Mutational trials of a minibinder against a Fido domain-containing protein

The site on this Fido domain-containing protein from Actinomycetes poses a mixed chemical problem: aromatic and aliphatic side chains lie among charged ones, so a binder must cover nonpolar surface without stranding charges away from water. The 64-residue minibinder meets it with two helices and their connecting loop. All structures and binding outcomes here are computed, not measured.

Target sequence: MIWTPEIIDIFRTYAAIYPEHPEVRDTGLLQSSVDRPRTTLFGTEQYPSIHDKAASILDSFCRNYSLVDGNKRCAWIAVELIYFRNLGAIWVAGDVAAYDLVIRASDSHLDVSDIAHDLRAGFSQTQS

Starting binder: SKKLRKKARIFAIRIISRQKTFAKLMKGDDDDVEFYDSEEDLEEFVEFLYEMLKDADDDDDDDQ

Here is the predicted structure of the unmutated complex.
């Protein structure tokens, strides 16, 4: 089973990096964004692969504006946690490429499948 | 496990560095965004990530 983060996992990571805490604008949208990777229709997963799941949560966080500030930061944290926890993988395509992907997703220039393609290309497993 | 802890440390360092770069690119000025930079905070974060990886390995081994 593919693991995906809860709100607490994202916020613990955020709190480990930043001294301030995210201010929630809309709790329902926040939960919806976190739940999207686990969406099923008639028992069928809508985002079955790790890449699809990471892309779906990135898309929702960037579009829902569930936080007063830090939506893009939390979106990327969620993506990195998914790849780290499931594959032990890290982003290797460079910081500017990660930022550009988040901005393009936020501006609705990419659909979920486009985002998933770019995420798959940019993550690599570390040696054990 | 030493291998998992090393993975967690690499991840912690890289995600923190990437977040600093995001702050620069989003505002063009990194003076407005504060980050933790103490060794104790880094070690706490590394331990959190290590426990996350440890749970993944234990699930695979347990034949659940």
């Amino acid at each position: 089973m593919i693991w995906t983060p809860e709100i607490i996992d994202i916020f613990r990571t955020y709190a480990a990096i930043y001294p301030e805490h995210p201010e929630v604008r809309d709790t329902g949208l926040l939960q919806s964004s976190v739940d999207r990777p686990r969406t099923t229709l008639f028992g069928t997963e809508q985002y079955p692969s790790i890449h699809d799941k990471a892309a779906s949560i990135l898309d929702s966080f960037c579009r829902n504006y569930s936080l007063v500030d830090g939506n893009k930061r939390c979106a990327w944290i969620a993506v990195e946690l998914i790849y780290f926890r499931n594959l032990g993988a890290i982003w290797v395509a460079g910081d500017v490429a990660a930022y550009d992907l988040v901005i393009r997703a936020s501006d609705s220039h990419l659909d979920v499948s486009d985002i998933a393609h770019d995420l798959r290309a940019g993550f690599s497993q570390t040696q054990s | 496990s030493k291998k998992l802890r090393k993975k967690a440390r690499i991840f912690a360092i890289r995600i923190i560095s990437r977040q600093k770069t995001f702050a620069k690119l989003m505002k063009g000025d990194d003076d407005d965004v504060e980050f933790y930079d103490s060794e104790e905070d880094l070690e706490e974060f590394v331990e959190f990530l290590y426990e996350m990886l440890k749970d993944a390995d234990d699930d695979d081994d347990d034949d659940q």

Each trial mutates the incumbent, the best binder so far, and is compared with it.

1. M26E changes a loop methionine lying against target K72 and Y99. The mutant is predicted to perform on a par with the incumbent, which stays. Glutamate keeps the Y99 contact but forms no salt bridge with K72, and binder L25 loses its backbone hydrogen bond to Y99. Methionine appears dispensable here.

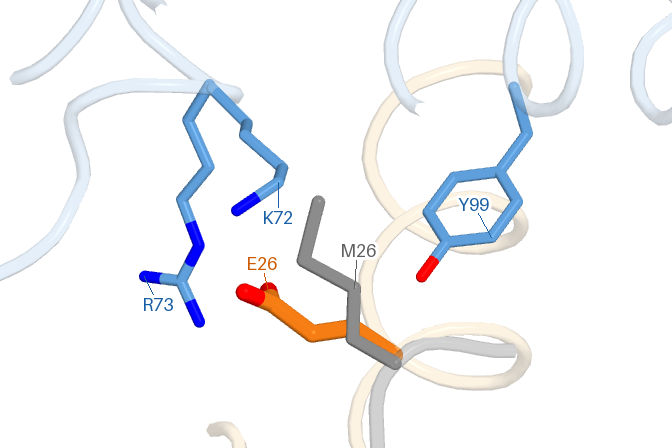
M26E near target K72, R73 and Y99, with the old side chain gray, the new one orange and target residues blue. Throughout, dashed lines are the polar contacts of just the one model drawn; the text follows the consensus of the predictions, so the two can differ.

2. K6R alters a helix 1 lysine with no stable target contact. Predicted affinity is similar, and the incumbent stands. Arginine preserves the charge and likewise finds no partner.

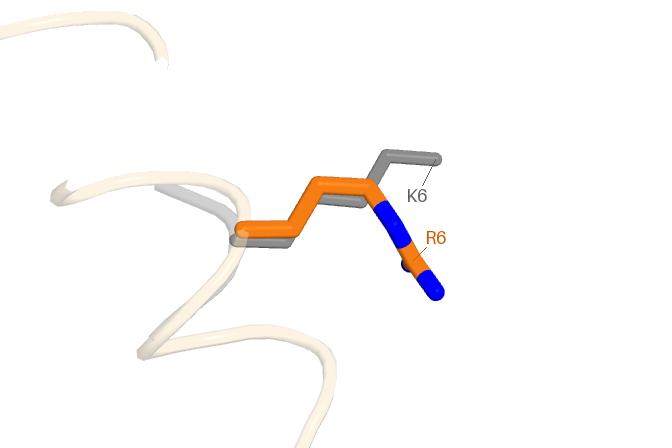
K6R, with no target residue close enough to draw.

3. F22W+L49Q changes a helix 1 ring touching target W76, A98, Y99 and V102, and a helix 2 leucine touching target F84. The modelled interaction is far weaker, and the pair is discarded. The binder cannot be placed reliably; crowding by tryptophan or burial of the polar glutamine could be responsible.

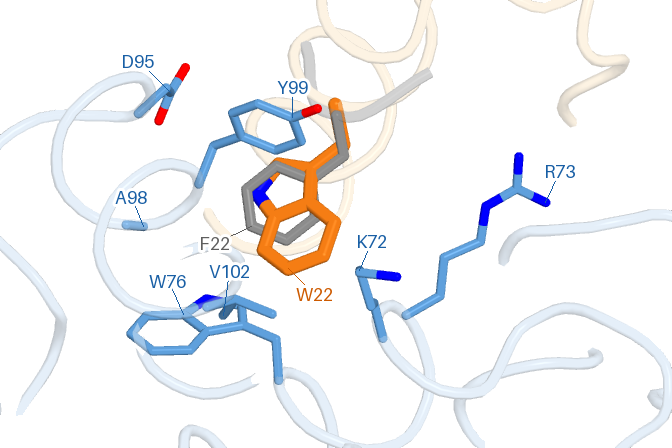
F22W among target W76, A98, Y99 and V102.

4. M26S+F48Y alters the methionine beside target K72 and Y99, and a helix 2 phenylalanine against target R12. This binder is predicted to outbind the incumbent and replaces it. Tyrosine retains R12 and hydrogen-bonds to the backbone of target D9, while serine only grazes Y99. The added hydroxyl may outweigh the lost packing, although neither mutation is tested alone.

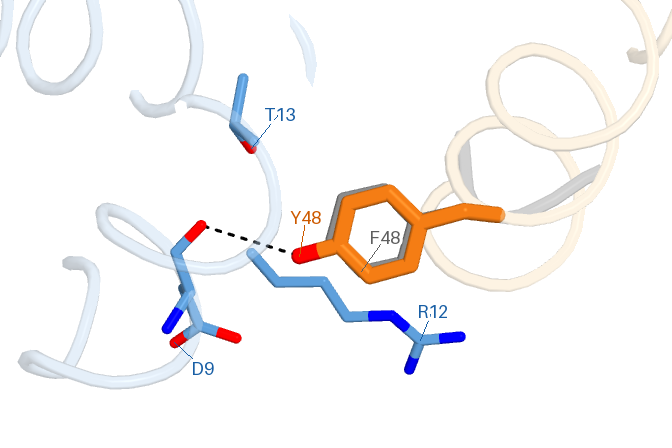
F48Y beside target D9, R12 and T13.

5. F22V+L53M changes the ring against target W76, A98 and Y99, and a helix 2 leucine on target F84. Computed binding is weaker, and neither is kept. Methionine still meets F84, but valine scarcely reaches target D95 and Y99, suggesting that it is too short to replace the aromatic ring.

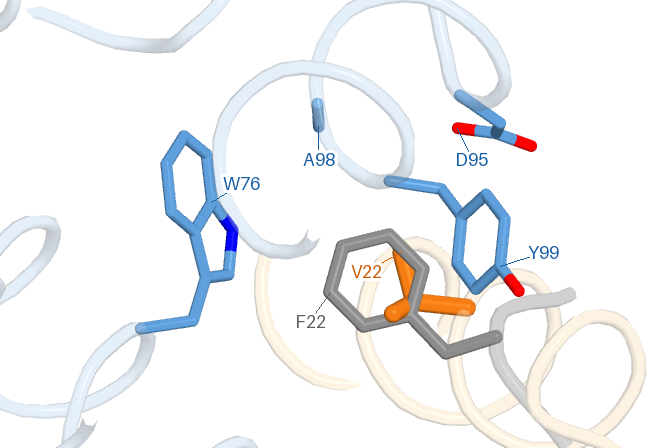
F22V near target W76, D95, A98 and Y99.

6. F11L+F45M replaces a helix 1 ring touching target E80, L81 and F84, and a helix 2 ring touching target T13, A16 and I17. This form is predicted to perform worse and is dropped. Leucine retains only F84, methionine loses T13, and binder I15 and L49 also shed contacts. Looser packing may explain the result, but either mutation could cause it.

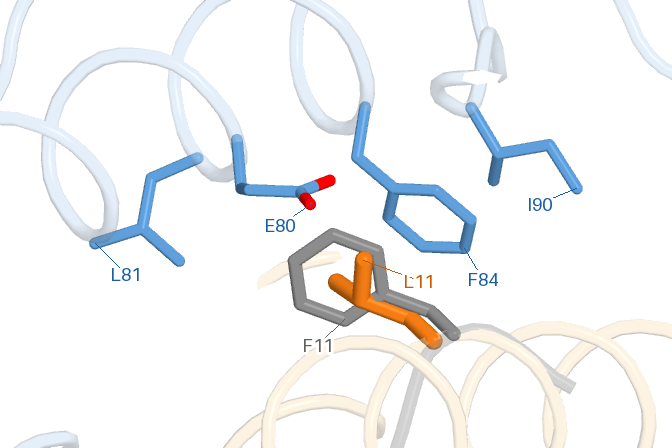
F11L near target E80, L81, F84 and I90.

7. I15M+R18P alters helix 1, where I15 touches target I17, I77 and E80. Binder R18 lies against target W76, forms salt bridges with E80 and D95, and hydrogen-bonds to the W91 backbone. Predicted affinity is lower, so the incumbent stays. Methionine reaches target T13, I77, E80 and L81, but proline merely touches D95. Losing arginine's polar network is a likely cost, and proline may also distort the helix.

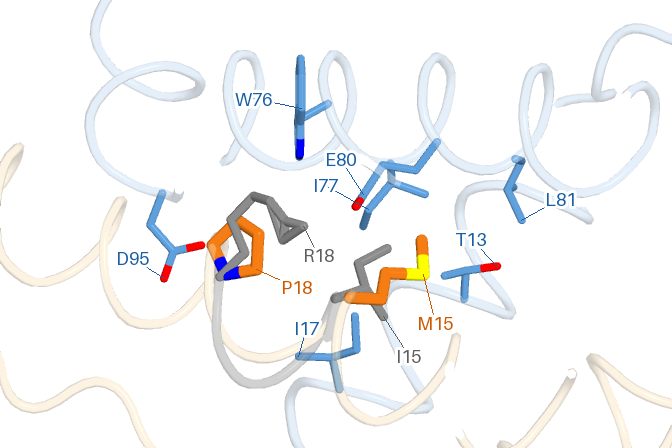
I15M+R18P near target W76, I77, E80 and D95.

8. R18K+E34K changes the same bridging arginine and a loop glutamate against target P19. The modelled interaction is far weaker, and both are discarded. Binder K34 still touches P19; K18 keeps the salt bridge to target D95 but loses the E80 bridge and W91 hydrogen bond. Lysine's amine probably cannot span the partners of a branched guanidinium group, though the loop's charge reversal may contribute.

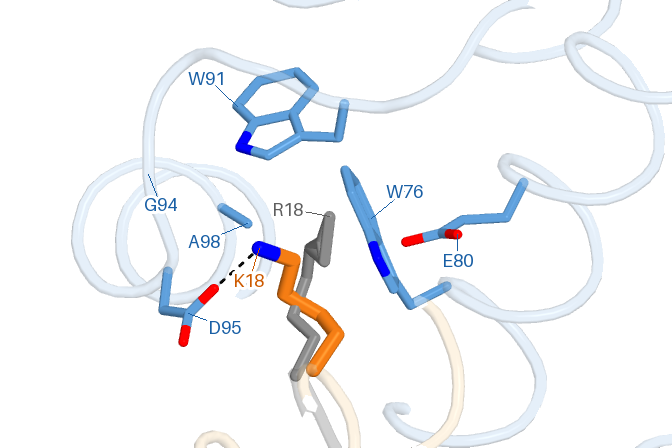
R18K among target W76, E80, W91 and D95.

9. R14S+A23V changes, in helix 1, an arginine resting on target I90 and an alanine without a stable partner. The variant is expected to outbind the incumbent and succeeds it. Serine brushes target W91, and valine target Y18 and R73. Elsewhere, binder Q19 gains target I77 and binder Y48 adds a hydrogen bond to target D9. These scattered changes offer no clear explanation.

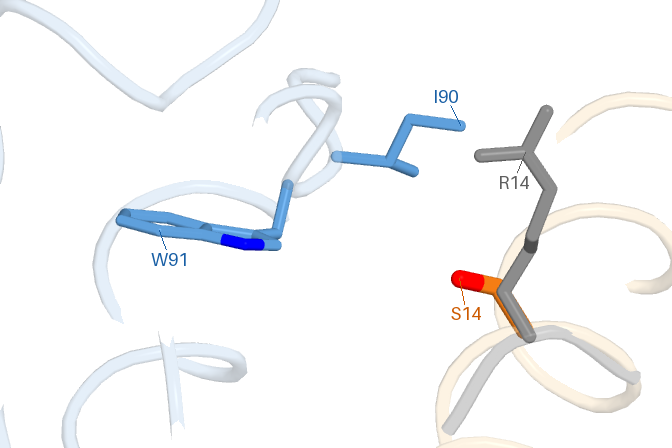
R14S beside target I90 and W91.

10. F11W enlarges the ring contacting target E80, L81, F84 and I90. Computed binding is about the same, so phenylalanine stays. Tryptophan keeps all these partners except I90, and its extra surface apparently brings no net benefit.

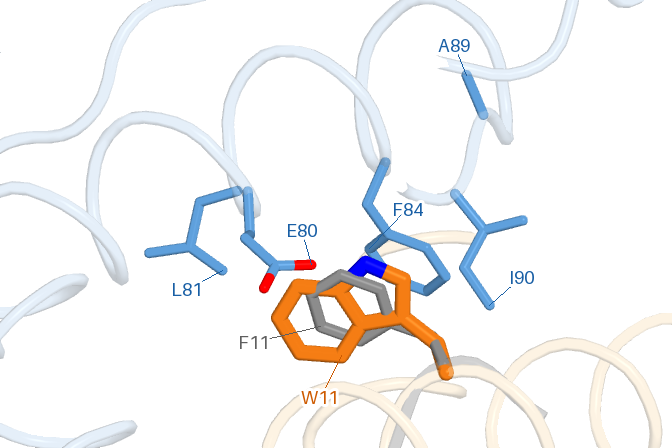
F11W near target E80, L81, F84 and I90.

11. F11A replaces that same ring, against target E80, L81, F84 and I90, with a much smaller side chain. This form is predicted to perform better and becomes the incumbent. Alanine touches only F84, but farther along helix 1, binder S17 hydrogen-bonds to target D95, binder F22 reaches target R73, and the binder L25 backbone regains its bond to target Y99. Removing bulk may let the helix settle more favorably.

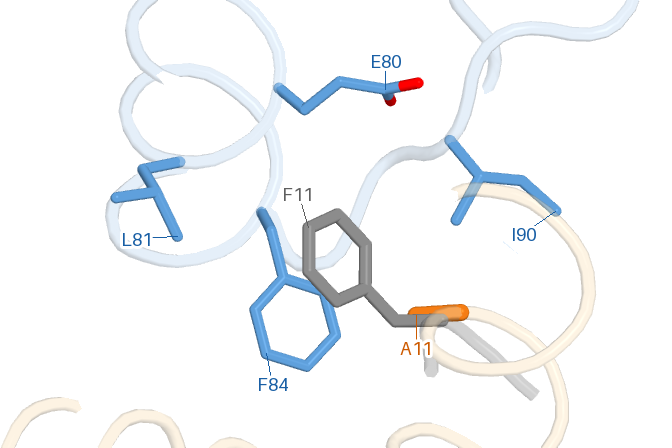
F11A near target E80, L81, F84 and I90.

12. L25H changes the helix 1 leucine touching target V96 and Y99. Predicted affinity is similar, and leucine stays. Histidine retains the packing and backbone bond to Y99, while binder T21 takes up V96, perhaps compensating.

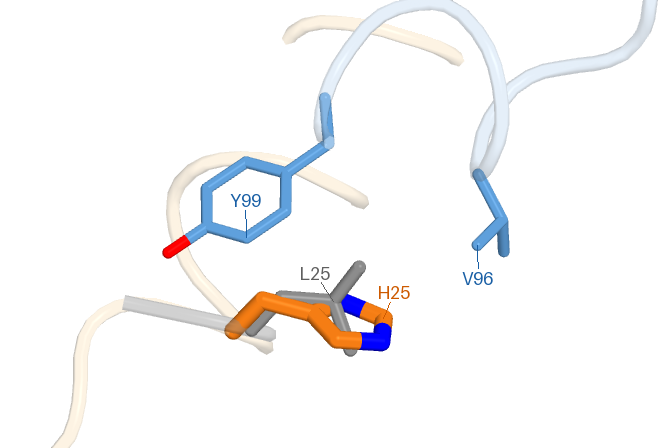
L25H beside target V96 and Y99.

13. L49R+D59R alters the leucine on target F84 and a helix 2 aspartate salt-bridged to target R85. The modelled interaction is far weaker, and the pair is rejected. No reliable structure emerges. Burying a charge at binder position 49, or facing R85 with another cation, could each be costly.

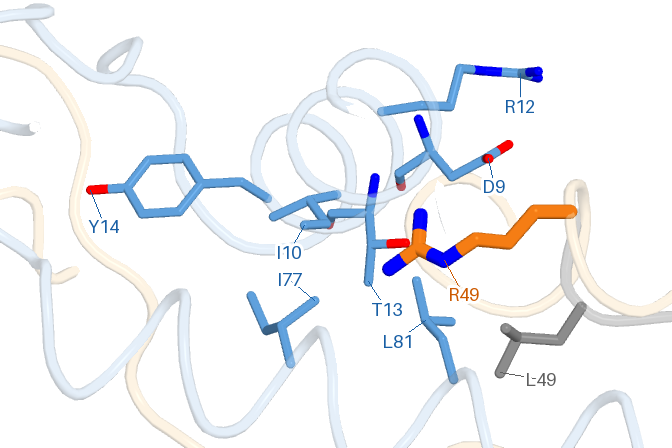
L49R laid onto the incumbent's pose, near target I10, T13, I77 and L81.

14. I15V+F22D changes the isoleucine against target E80 and the ring among target K72, R73, W76, A98, Y99 and V102. This binder is predicted to fall far short of the incumbent and is dropped. Its placement is uncertain, but aspartate probably suits this largely nonpolar pocket poorly despite the nearby cations. Valine's share is unresolved.

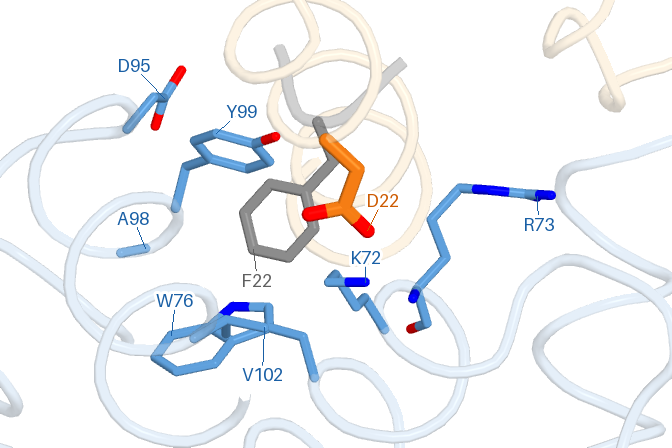
F22D laid onto the incumbent's pose, near target K72, R73, W76 and Y99.

15. Y50E+D55E changes, in helix 2, a tyrosine without lasting target contact and an aspartate grazing target R85. Computed binding is about the same, and neither is kept. Their contacts are unchanged, consistent with peripheral positions.

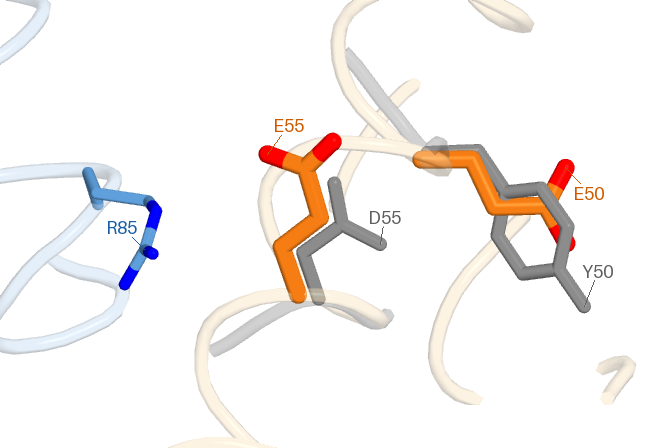
Y50E+D55E with target R85.

16. K7L+D59Q alters a helix 1 lysine skimming target F84 and T126, and the aspartate paired with target R85. This form is predicted to perform on a par with the incumbent, which remains. Leucine lies against target G88 and I90, and glutamine hydrogen-bonds to R85. New packing may offset the lost salt bridge, or both may matter little.

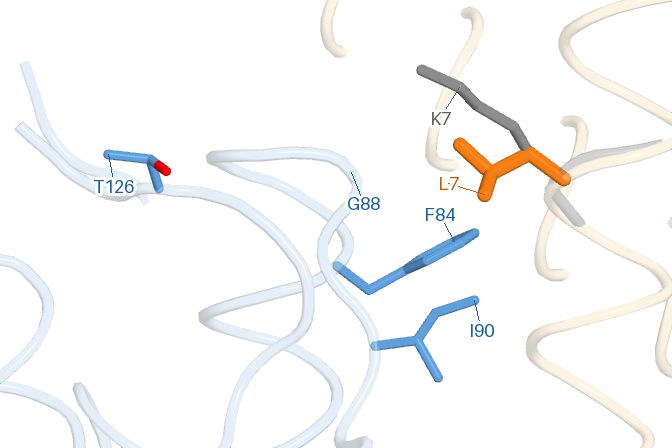
K7L near target F84, G88, I90 and T126.

17. L25Q+V33I changes the leucine on target V96 and Y99, and a loop valine on target Y18. Predicted affinity is similar, and the incumbent stands. Glutamine touches Y99 but loses V96 and the backbone bond, while isoleucine adds target R73. Both positions seem tolerant.

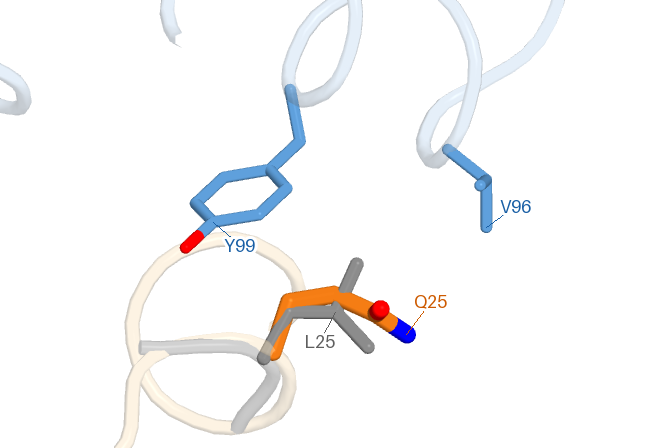
L25Q beside target V96 and Y99.

18. F35I+Y36K replaces loop aromatics that both touch target I17 and Y18, with the tyrosine also reaching A16 and P19. The modelled interaction matches that of the incumbent, which is retained. Most packing survives, as does the backbone hydrogen bond from binder position 36 to target I17, and lysine bonds to the target A15 backbone. The loop may depend more on its backbone than its rings.

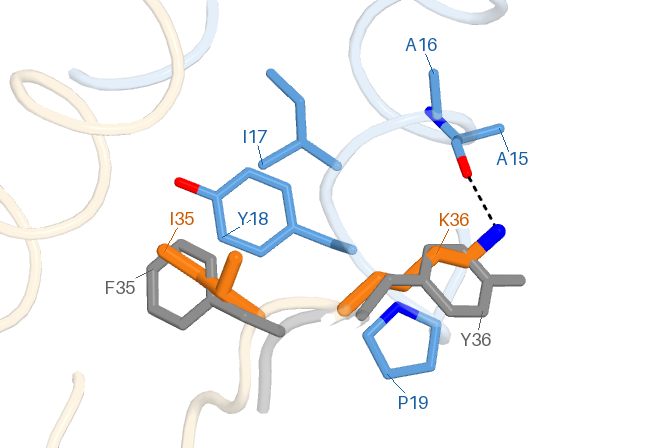
F35I+Y36K along target A15, A16, I17, Y18 and P19.

19. T21A+L49D changes a helix 1 threonine hydrogen-bonded to target D95, and the leucine on target F84. This binder is predicted to underperform the incumbent by a wide margin and is discarded. Both still touch their partners, but alanine lacks the hydrogen bond, binder S17 loses its bond to D95, and binder R18 its bridge to target E80. An eroded polar network and a carboxylate against an aromatic ring are both plausible costs.

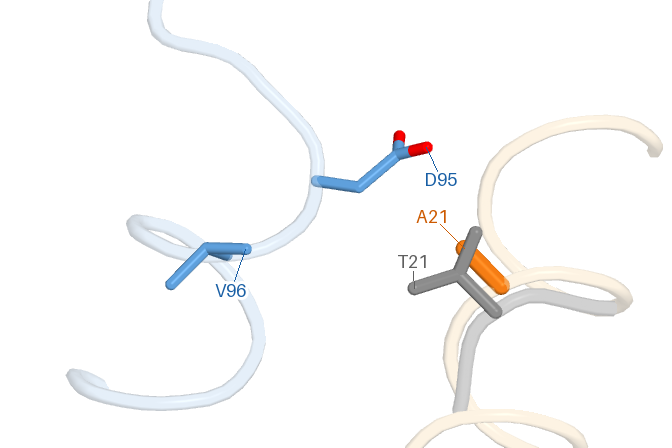
T21A beside target D95 and V96.

The best design comes from trial 11, carries F11A+R14S+A23V+M26S+F48Y, and is predicted to bind far better than the start.

Final binder: SKKLRKKARIAAISIISRQKTFVKLSKGDDDDVEFYDSEEDLEEFVEYLYEMLKDADDDDDDDQ

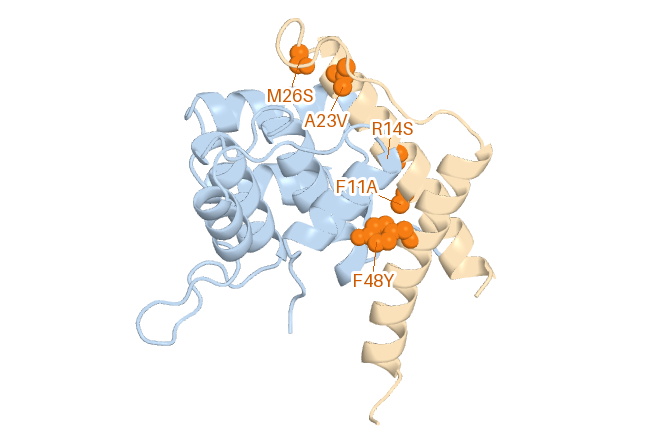
The final complex, with the target pale blue, the binder pale orange and side chains that differ from the start as orange spheres.

On binder helix 1, the predictions favor arginine at 18 to bridge target E80 and D95, hydroxyls at 17 and 21 to bond with D95, and phenylalanine at 22 against target W76 and Y99. At binder position 11, alanine is preferred to a large ring. On helix 2, they favor leucine at 49 against target F84, phenylalanine at 45, and tyrosine at 48 near target D9. The loop pairs with the target I17 backbone and tolerates varied side chains.

The predictions disfavor lysine or proline at binder position 18, smaller, larger or charged replacements at 22, and polar or charged residues at 49. Except at position 11, these preferences are inferred from paired mutations, so individual contributions remain uncertain.